# Mutating an antibody Fv against a HicA family toxin

The target is a type II toxin-antitoxin system HicA family toxin: MKPPLLSGNEIIHAFLRAGYIKVGQRGSHVKLFLPAEQITLVVPNHREVDRWTLKGILKDAGIPVEKFIQLLK

The starting Fv, numbered sequentially along each chain: VH: QVQLVQSGAEVKKPGASVKVSCKASGYSPRGLIIHWVRQAPGQGLEWIGKINTFFEYAHFNQKFEDRATLTVDRSTSTVYMELSSLRSEDTAVYYCAKSTNLALYYWGQGTTVTVSS VL: DIQMTQSPSSLSASVGDRVTITCRTSGNIKKGFAWYQQKPGKAPKLLIYNADNLADAVPSRFSGSGSGTDYTLTISSLQPEDFATYYCQHSDPYSSTFGGGTKVEIK

This is the structural model for those sequences.
Amino acid sequence: MKPPLLSGNEIIHAFLRAGYIKVGQRGSHVKLFLPAEQITLVVPNHREVDRWTLKGILKDAGIPVEKFIQLLK
Amino acid sequence: QVQLVQSGAEVKKPGASVKVSCKASGYSPRGLIIHWVRQAPGQGLEWIGKINTFFEYAHFNQKFEDRATLTVDRSTSTVYMELSSLRSEDTAVYYCAKSTNLALYYWGQGTTVTVSS
Amino acid sequence: DIQMTQSPSSLSASVGDRVTITCRTSGNIKKGFAWYQQKPGKAPKLLIYNADNLADAVPSRFSGSGSGTDYTLTISSLQPEDFATYYCQHSDPYSSTFGGGTKVEIK
């Protein structure tokens, strides 16, 4: 069964729990930063974030899509 | 102030496995980036891998991908490194360390693992 | 895959000398370059992060410089307590690599 598509808000909150901090926003795009790894992510805070966009964000974060979705239960 | 306290010395036979613990204290329960580094007698530092404790996902030096496992118990803020199929060349001091700014700011005291017949 | 070539592998110097240790990377790096000091029987200690930032409580005689593929650790006036082995390190979100180390002997 396919997991449901995620909102930008769900993605952002997961990364905040993972130790990212919000460092800015431009329009709907929220900028997150992880000091430990010096990783910057940009998450569109839309009601539904397409799967390709999420894959790109997770690639920049170094996390497999399947692992990320498992931890959102 | 962060402290990393590792489990005690281990003596193992070739072919066995070892599991070393690293307990983080004095820090927030949010995700941590914990690295494992080893040093054989008289040798340099060798990176084994790292784990993000929130996602429970690890990256490894290719040399260790087949034999190393990193896990976390978030309730105790403890990370575990398991190395299987031990050989004599795995004899080393094993360190855990916490990353900040892509550098290892806080180190555990080290755990000596001796692999001998 | 970034490889780290650290030189020299060992050196002898007198107290008060200026000591320079170098590290060359196999490809350009932009961040995640660090230097460590390790004394016998002890865990490594961070000296420099992000190539040129001095870590807390590290004496100001230590400095780092470099970018791209060439990085340098300098001790401006060697002290007896600086007898140690020094390591460079590169890290990114996926991996890390240490240089081979430089043993600094006094006298």

All structures and binding effects here are computed, not measured, and may be mistaken.

## 1. Heavy-chain 31, 55, 101 and 102

After heavy-chain G31I, F55L, N101D and L102F, the binder is predicted to lose affinity relative to the starting design, which remains the working design. Originally, heavy-chain Phe55 packs against target Phe15, Ala18, Ile63, Phe68 and Leu71, while heavy-chain Asn101 and Leu102 form backbone hydrogen bonds with target Pro35 and Ala36. The mutant has no reliable pose. Leucine may underfill the hydrophobic patch, though any of the mutations could be responsible.

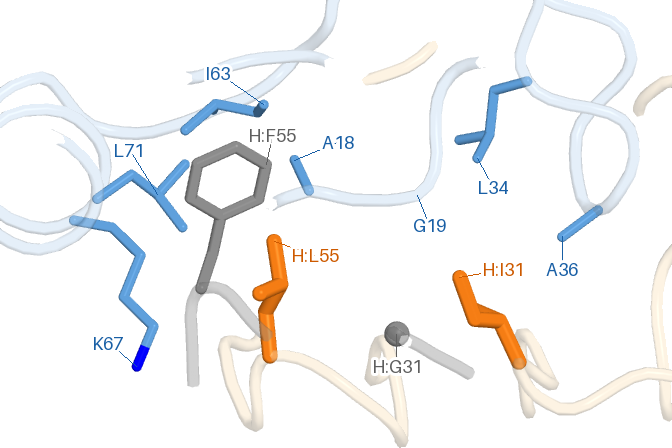
Heavy-chain F55L and G31I near target Ala18, Ile63 and Leu71, with old side chains gray, new ones orange and target residues blue. Each close-up shows one of several predicted models, with close polar atoms joined by dashes; the description keeps to bonds found in a majority of the models.

## 2. Heavy-chain 30, 31 and 33, light-chain 94

Incorporating heavy-chain R30Q, G31V and I33M with light-chain Y94N is expected to reduce affinity sharply. In the working design, heavy-chain Ile33 rests on target Ala36 and Glu37, and heavy-chain Gly31 grazes target Arg17 and Ala18. The mutant's placement is uncertain. Valine, like isoleucine before it, may crowd a spot suited to glycine.

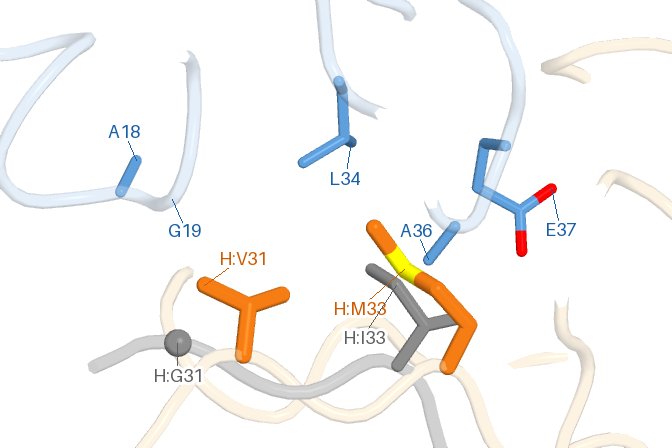
Heavy-chain I33M and G31V beside target Ala18, Ala36 and Glu37.

## 3. Heavy-chain 100 and 101, light-chain 93

Grafting heavy-chain T100F and N101M and light-chain P93K onto the working design improves its predicted grip, and all three carry forward.

Heavy-chain Phe100 packs on target Pro35, which threonine only brushed. Heavy-chain Met101 keeps the backbone bond to Pro35 and lies against target Phe33, Pro35 and Gln38, a largely nonpolar surface that plausibly suits methionine better than asparagine. Light-chain Lys93 retains proline's contact with target Ile39 and adds hydrogen bonds to the backbone of target Lys59 and Asp60. Elsewhere, light-chain Asn50 gains a bond to target Gln38, while heavy-chain Arg30 loses its bond to target Leu16.

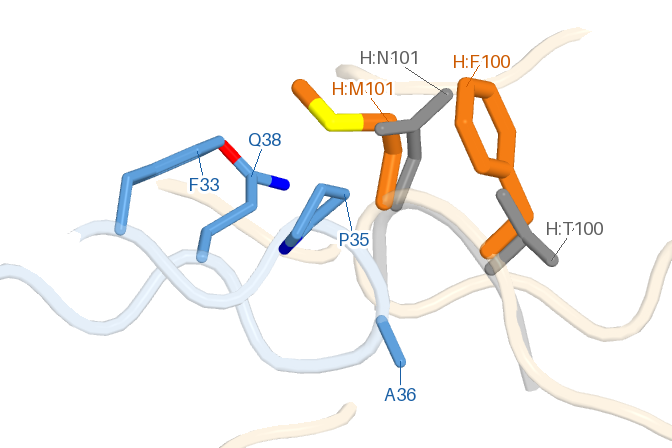
Heavy-chain N101M and T100F with target Phe33, Pro35 and Gln38.

## 4. Heavy-chain 57 and 102, light-chain 93

Under heavy-chain Y57R and L102V plus light-chain K93I, modelled affinity moves steeply downward. No dependable pose emerges, so the reasons are inferred. Heavy-chain Tyr57 packs on target Pro64 and Lys67, where arginine would bring like charges together. Isoleucine also lacks the amine with which light-chain Lys93 can bond to the target backbone.

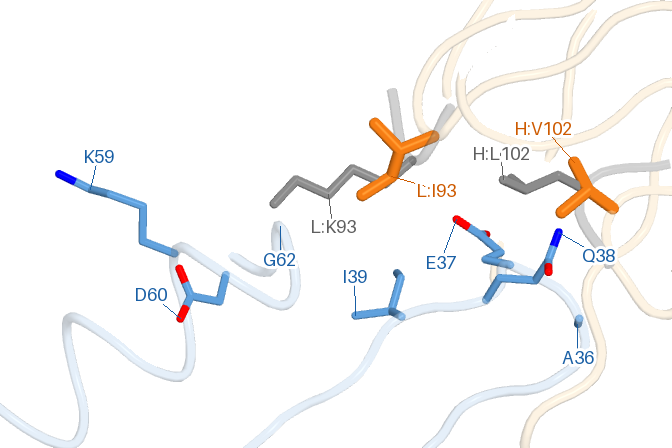
Heavy-chain L102V and light-chain K93I near target Glu37, Gln38, Ile39 and Asp60.

## 5. Heavy-chain 56, light-chain 31 and 92

Bottom line on heavy-chain E56A with light-chain K31N and D92K: poorer predicted binding. Light-chain Lys31 both packs on target Gln38 and bonds to its backbone. The shorter asparagine makes a bond through its own backbone but loses the packing, which may explain the decline. Heavy-chain Ala56, like the glutamate, only skims target Lys67, and light-chain Lys92 loses aspartate's faint contact with target Glu37.

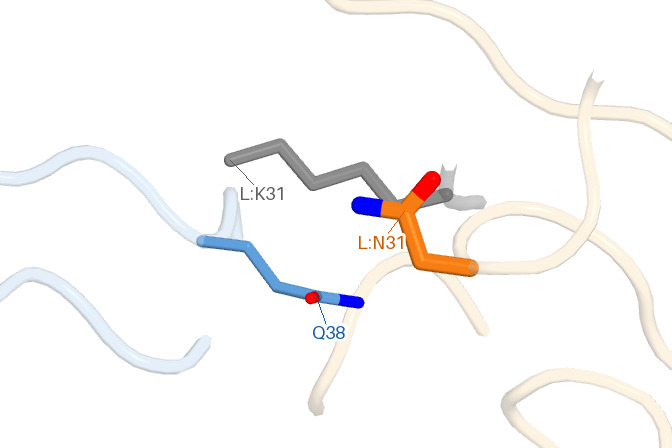
Light-chain K31N next to target Gln38.

## 6. Heavy-chain 30, 52 and 54, light-chain 29

After heavy-chain R30A, N52D and F54S and light-chain I29V, the binder should gain predicted affinity, making this the working design.

Heavy-chain Ala30 gives up arginine's packing on target Gly19. Heavy-chain Ser54 keeps only target Ala18 from phenylalanine's contacts with Arg17, Ala18 and Leu71. In exchange, heavy-chain Gly31 forms a backbone bond with target Ala18, and heavy-chain Phe55 extends its packing to target Lys67. Smaller side chains may let these loops settle closer. Heavy-chain Asp52 just reaches target Ile63, and light-chain Val29 stays clear of the target.

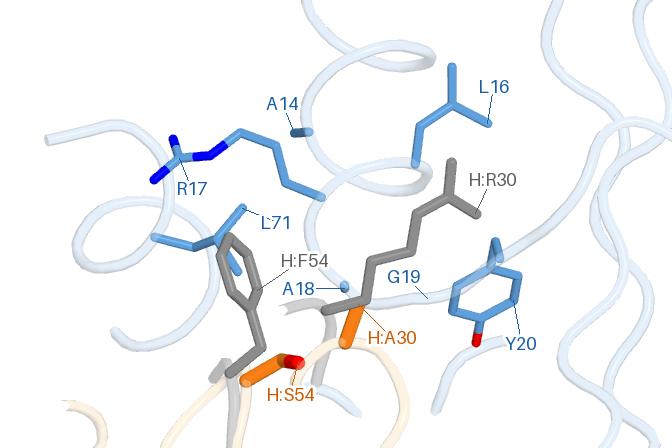
Heavy-chain F54S and R30A around target Arg17, Ala18, Gly19 and Leu71.

## 7. Heavy-chain 31, 55, 56 and 102

Incorporating heavy-chain G31A, F55W, E56G and L102I is predicted to reduce affinity greatly, and the mutant cannot be placed with confidence. Even alanine's methyl group might disturb the backbone bond between heavy-chain Gly31 and target Ala18. Tryptophan may be too large for the patch that heavy-chain Phe55 occupies.

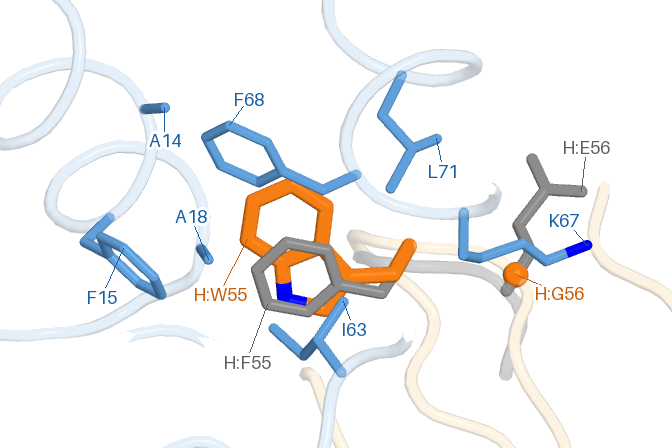
Heavy-chain F55W and E56G by target Phe15, Ile63, Lys67 and Phe68.

## 8. Heavy-chain 30, 56 and 100, light-chain 50

Grafting heavy-chain A30G, E56Y and F100I and light-chain N50A onto the working design greatly loosens its modelled grip. Alanine cannot reproduce the hydrogen bond from light-chain Asn50 to target Gln38, and isoleucine lacks the flat ring that heavy-chain Phe100 lays on target Pro35. Without a trustworthy pose, these remain possible causes only.

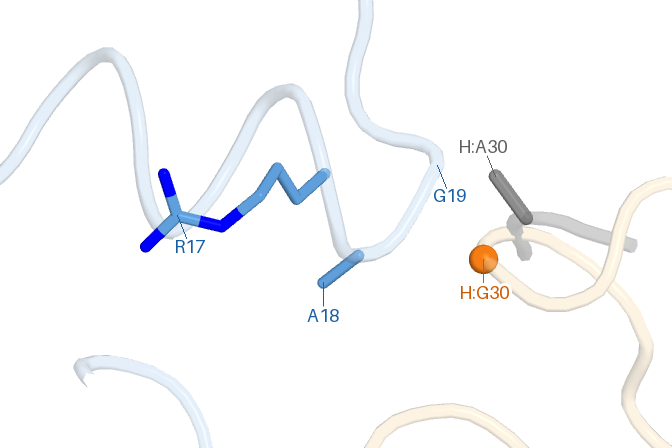
Heavy-chain A30G alongside target Arg17, Ala18 and Gly19.

## 9. Heavy-chain 55, 56 and 102, light-chain 94

Under heavy-chain F55H, E56M and L102N with light-chain Y94F, predicted affinity falls a long way, and the pose is unresolved. Two hydrophobic side chains turn polar: heavy-chain Phe55 on its nonpolar patch, and heavy-chain Leu102 against target Glu37 and Gln38. Burying polar groups without partners is costly and may contribute here.

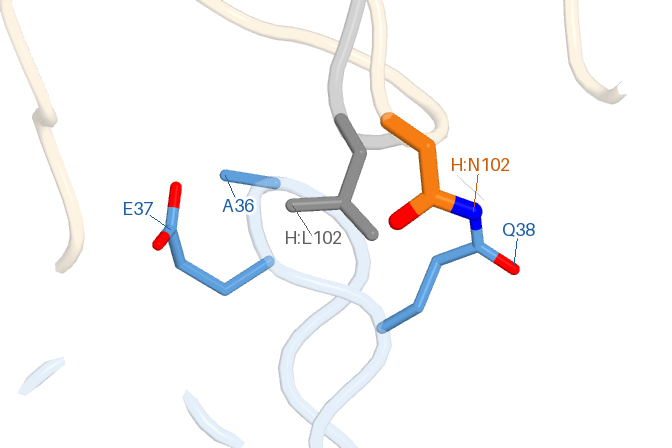
Heavy-chain L102N, laid onto the working design's pose, with target Ala36, Glu37 and Gln38.

## 10. Heavy-chain 55, 100 and 102, light-chain 31

Bottom line on heavy-chain F55Y, F100Q and L102I with light-chain K31R: much poorer predicted binding. No credible pose is found. Tyrosine adds only a hydroxyl to heavy-chain Phe55, but the target's hydrophobic patch may not accommodate it. At heavy-chain 102, isoleucine branches nearer the backbone than leucine and could hinder the bond to target Ala36.

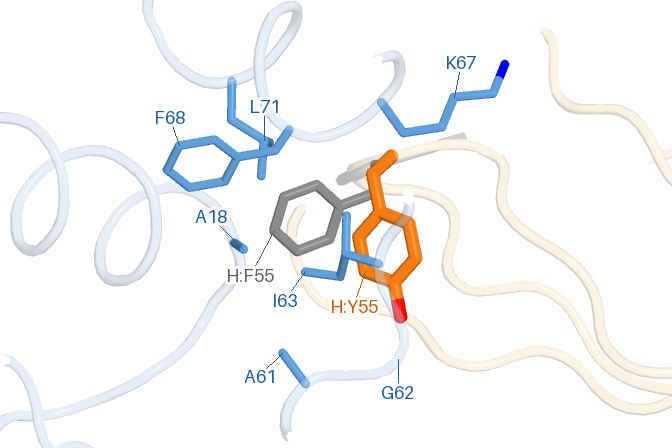
Heavy-chain F55Y among target Ala18, Ile63, Phe68 and Leu71.

## 11. Heavy-chain 56, 57, 101 and 102

After heavy-chain E56G, Y57E, M101N and L102G, the binder is expected to show a large loss in affinity. Its position on the target is unclear. The mutations remove the ring that packs on target Pro64 and Lys67, along with the nonpolar bulk against target Phe33 to Gln38. Glutamate could complement Lys67, yet this mutant fails like the one with arginine, hinting that packing matters more than charge at heavy-chain 57.

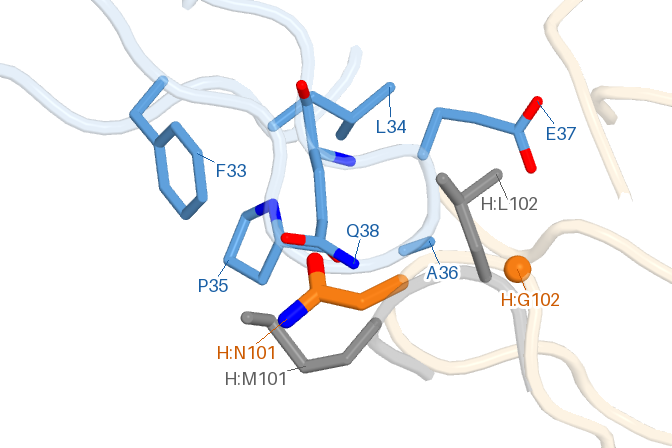
Heavy-chain M101N and L102G, overlaid on the working design's pose, near target Phe33, Pro35 and Gln38.

## 12. Heavy-chain 50, 54 and 101

Incorporating heavy-chain K50Y, S54R and M101F cuts computed affinity heavily and leaves no convincing pose. Tyrosine cannot replace the salt bridge between heavy-chain Lys50 and target Glu37. Arginine also restores bulk beside target Ala18, and a rigid ring may fit less well than methionine against target Phe33 and Pro35.

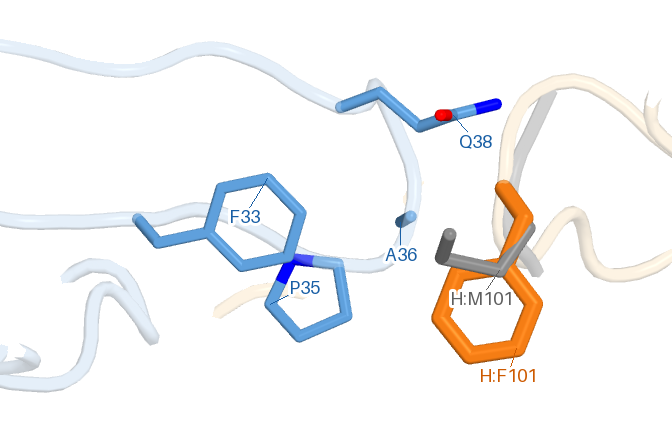
Heavy-chain M101F, superimposed on the working design's pose, with target Phe33, Pro35 and Gln38.

## 13. Heavy-chain 101, light-chain 92 and 96

Grafting heavy-chain M101N and light-chain D92N and S96G onto the working design loosens its predicted grip. Heavy-chain Asn101 still bonds to target Pro35 and Gln38, but methionine's packing disappears, as does the bond from light-chain Asn50 to target Gln38. The mutated light-chain positions have little or no target contact before or after, so losing methionine is the likeliest cause.

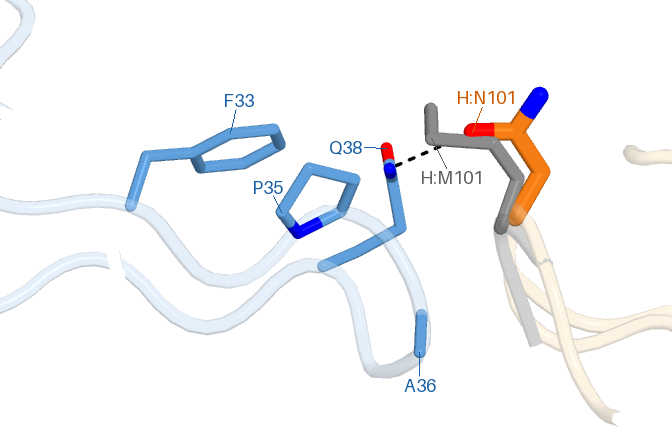
Heavy-chain M101N facing target Phe33, Pro35 and Gln38.

## 14. Heavy-chain 55, 56 and 99, light-chain 31

Under heavy-chain F55S, E56Y and S99F plus light-chain K31L, expected affinity drops severely, with no settled pose. Serine would leave the target's hydrophobic patch largely uncovered. Meanwhile, heavy-chain Ser99 and light-chain Lys31 give way to side chains that cannot hydrogen-bond to the backbone of target Ala36 and Gln38, respectively.

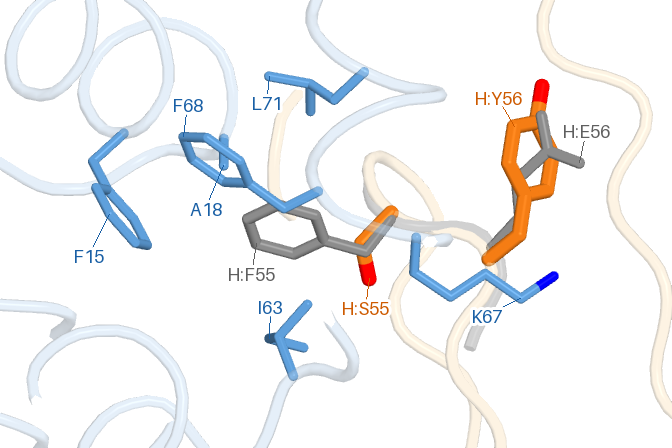
Heavy-chain F55S and E56Y, placed on the working design's pose, near target Phe15, Lys67 and Phe68.

## 15. Heavy-chain 105, light-chain 52 and 53

Bottom line on heavy-chain Y105D with light-chain D52N and N53K: improved predicted binding, so the working design adopts all three. None of these positions steadily touches the target before or after. However, heavy-chain Ser99 gains a hydrogen bond to target Glu37, and heavy-chain Met101 adds a backbone bond to target Ala36. An indirect adjustment of CDR-H3 is plausible, but the contacts do not reveal how it arises.

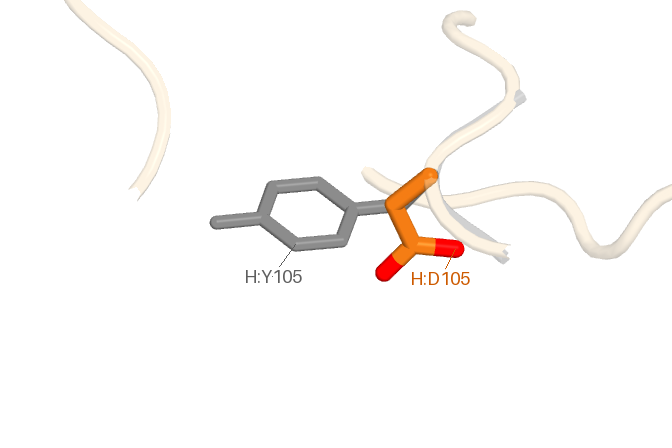
Heavy-chain Y105D, with no target residue close enough to be drawn.

## 16. Heavy-chain 54 and 102, light-chain 94

After heavy-chain S54P and L102F and light-chain Y94R, the binder is predicted to lose affinity. Heavy-chain Pro54 still packs on target Ala18, and light-chain Arg94 makes no steady contact. Heavy-chain Phe102 keeps leucine's contacts with target Ala36 and Glu37 but loses Gln38. Light-chain Lys93 leaves target Ile39 and gains a salt bridge with target Glu37, while heavy-chain Ser99 and light-chain Lys31 lose their bonds to target Glu37 and Gln38. The new salt bridge apparently does not repay these losses.

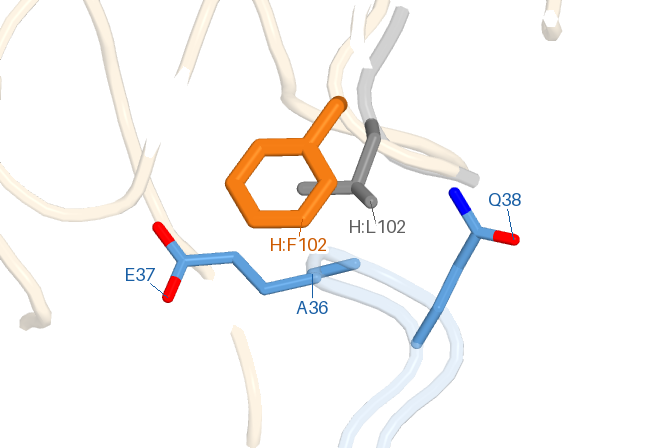
Heavy-chain L102F against target Ala36, Glu37 and Gln38.

## What the predictions favor

The best design is mutant 15, which also carries the mutations of mutants 3 and 6. It has a confidently modelled interface and far better predicted binding than the start.

Its sequence: VH: QVQLVQSGAEVKKPGASVKVSCKASGYSPAGLIIHWVRQAPGQGLEWIGKIDTSFEYAHFNQKFEDRATLTVDRSTSTVYMELSSLRSEDTAVYYCAKSFMLALDYWGQGTTVTVSS VL: DIQMTQSPSSLSASVGDRVTITCRTSGNVKKGFAWYQQKPGKAPKLLIYNANKLADAVPSRFSGSGSGTDYTLTISSLQPEDFATYYCQHSDKYSSTFGGGTKVEIK

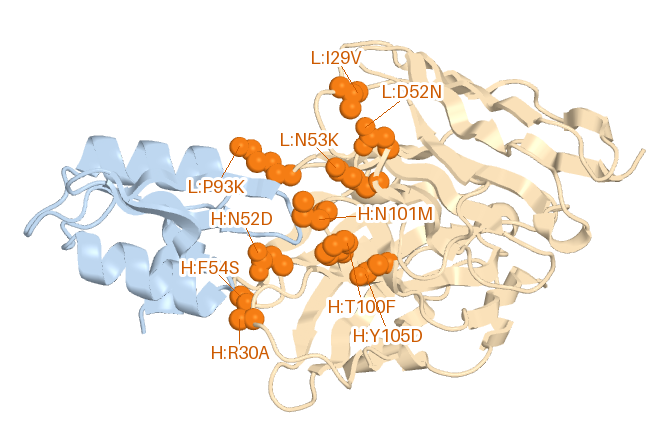
The final complex, with the target pale blue, the binder pale orange and side chains that differ from the start as orange spheres.

Because mutations always come in groups, preferences at single positions are inferences. On the target's hydrophobic patch of Phe15, Ala18, Ile63, Phe68 and Leu71, the predictions favor phenylalanine at heavy-chain 55. Nearby, they favor heavy-chain Tyr57 against target Pro64 and Lys67, glycine at heavy-chain 31, and small residues at heavy-chain 30 and 54.

Along target Phe33 to Ile39, they favor flexible, nonpolar methionine at heavy-chain 101 and leucine at 102, both anchored by backbone bonds, with heavy-chain Ile33 packing alongside. Polar partners complete the site: heavy-chain Lys50 and Ser99 for target Glu37, light-chain Lys31 and Asn50 for target Gln38, and light-chain Lys93 for the backbone of target Lys59 and Asp60.

The predictions argue against enlarging heavy-chain Gly31, stripping out those polar partners, or replacing heavy-chain Phe55 or Leu102, where even close chemical relatives appear only in mutants with poorer modelled binding.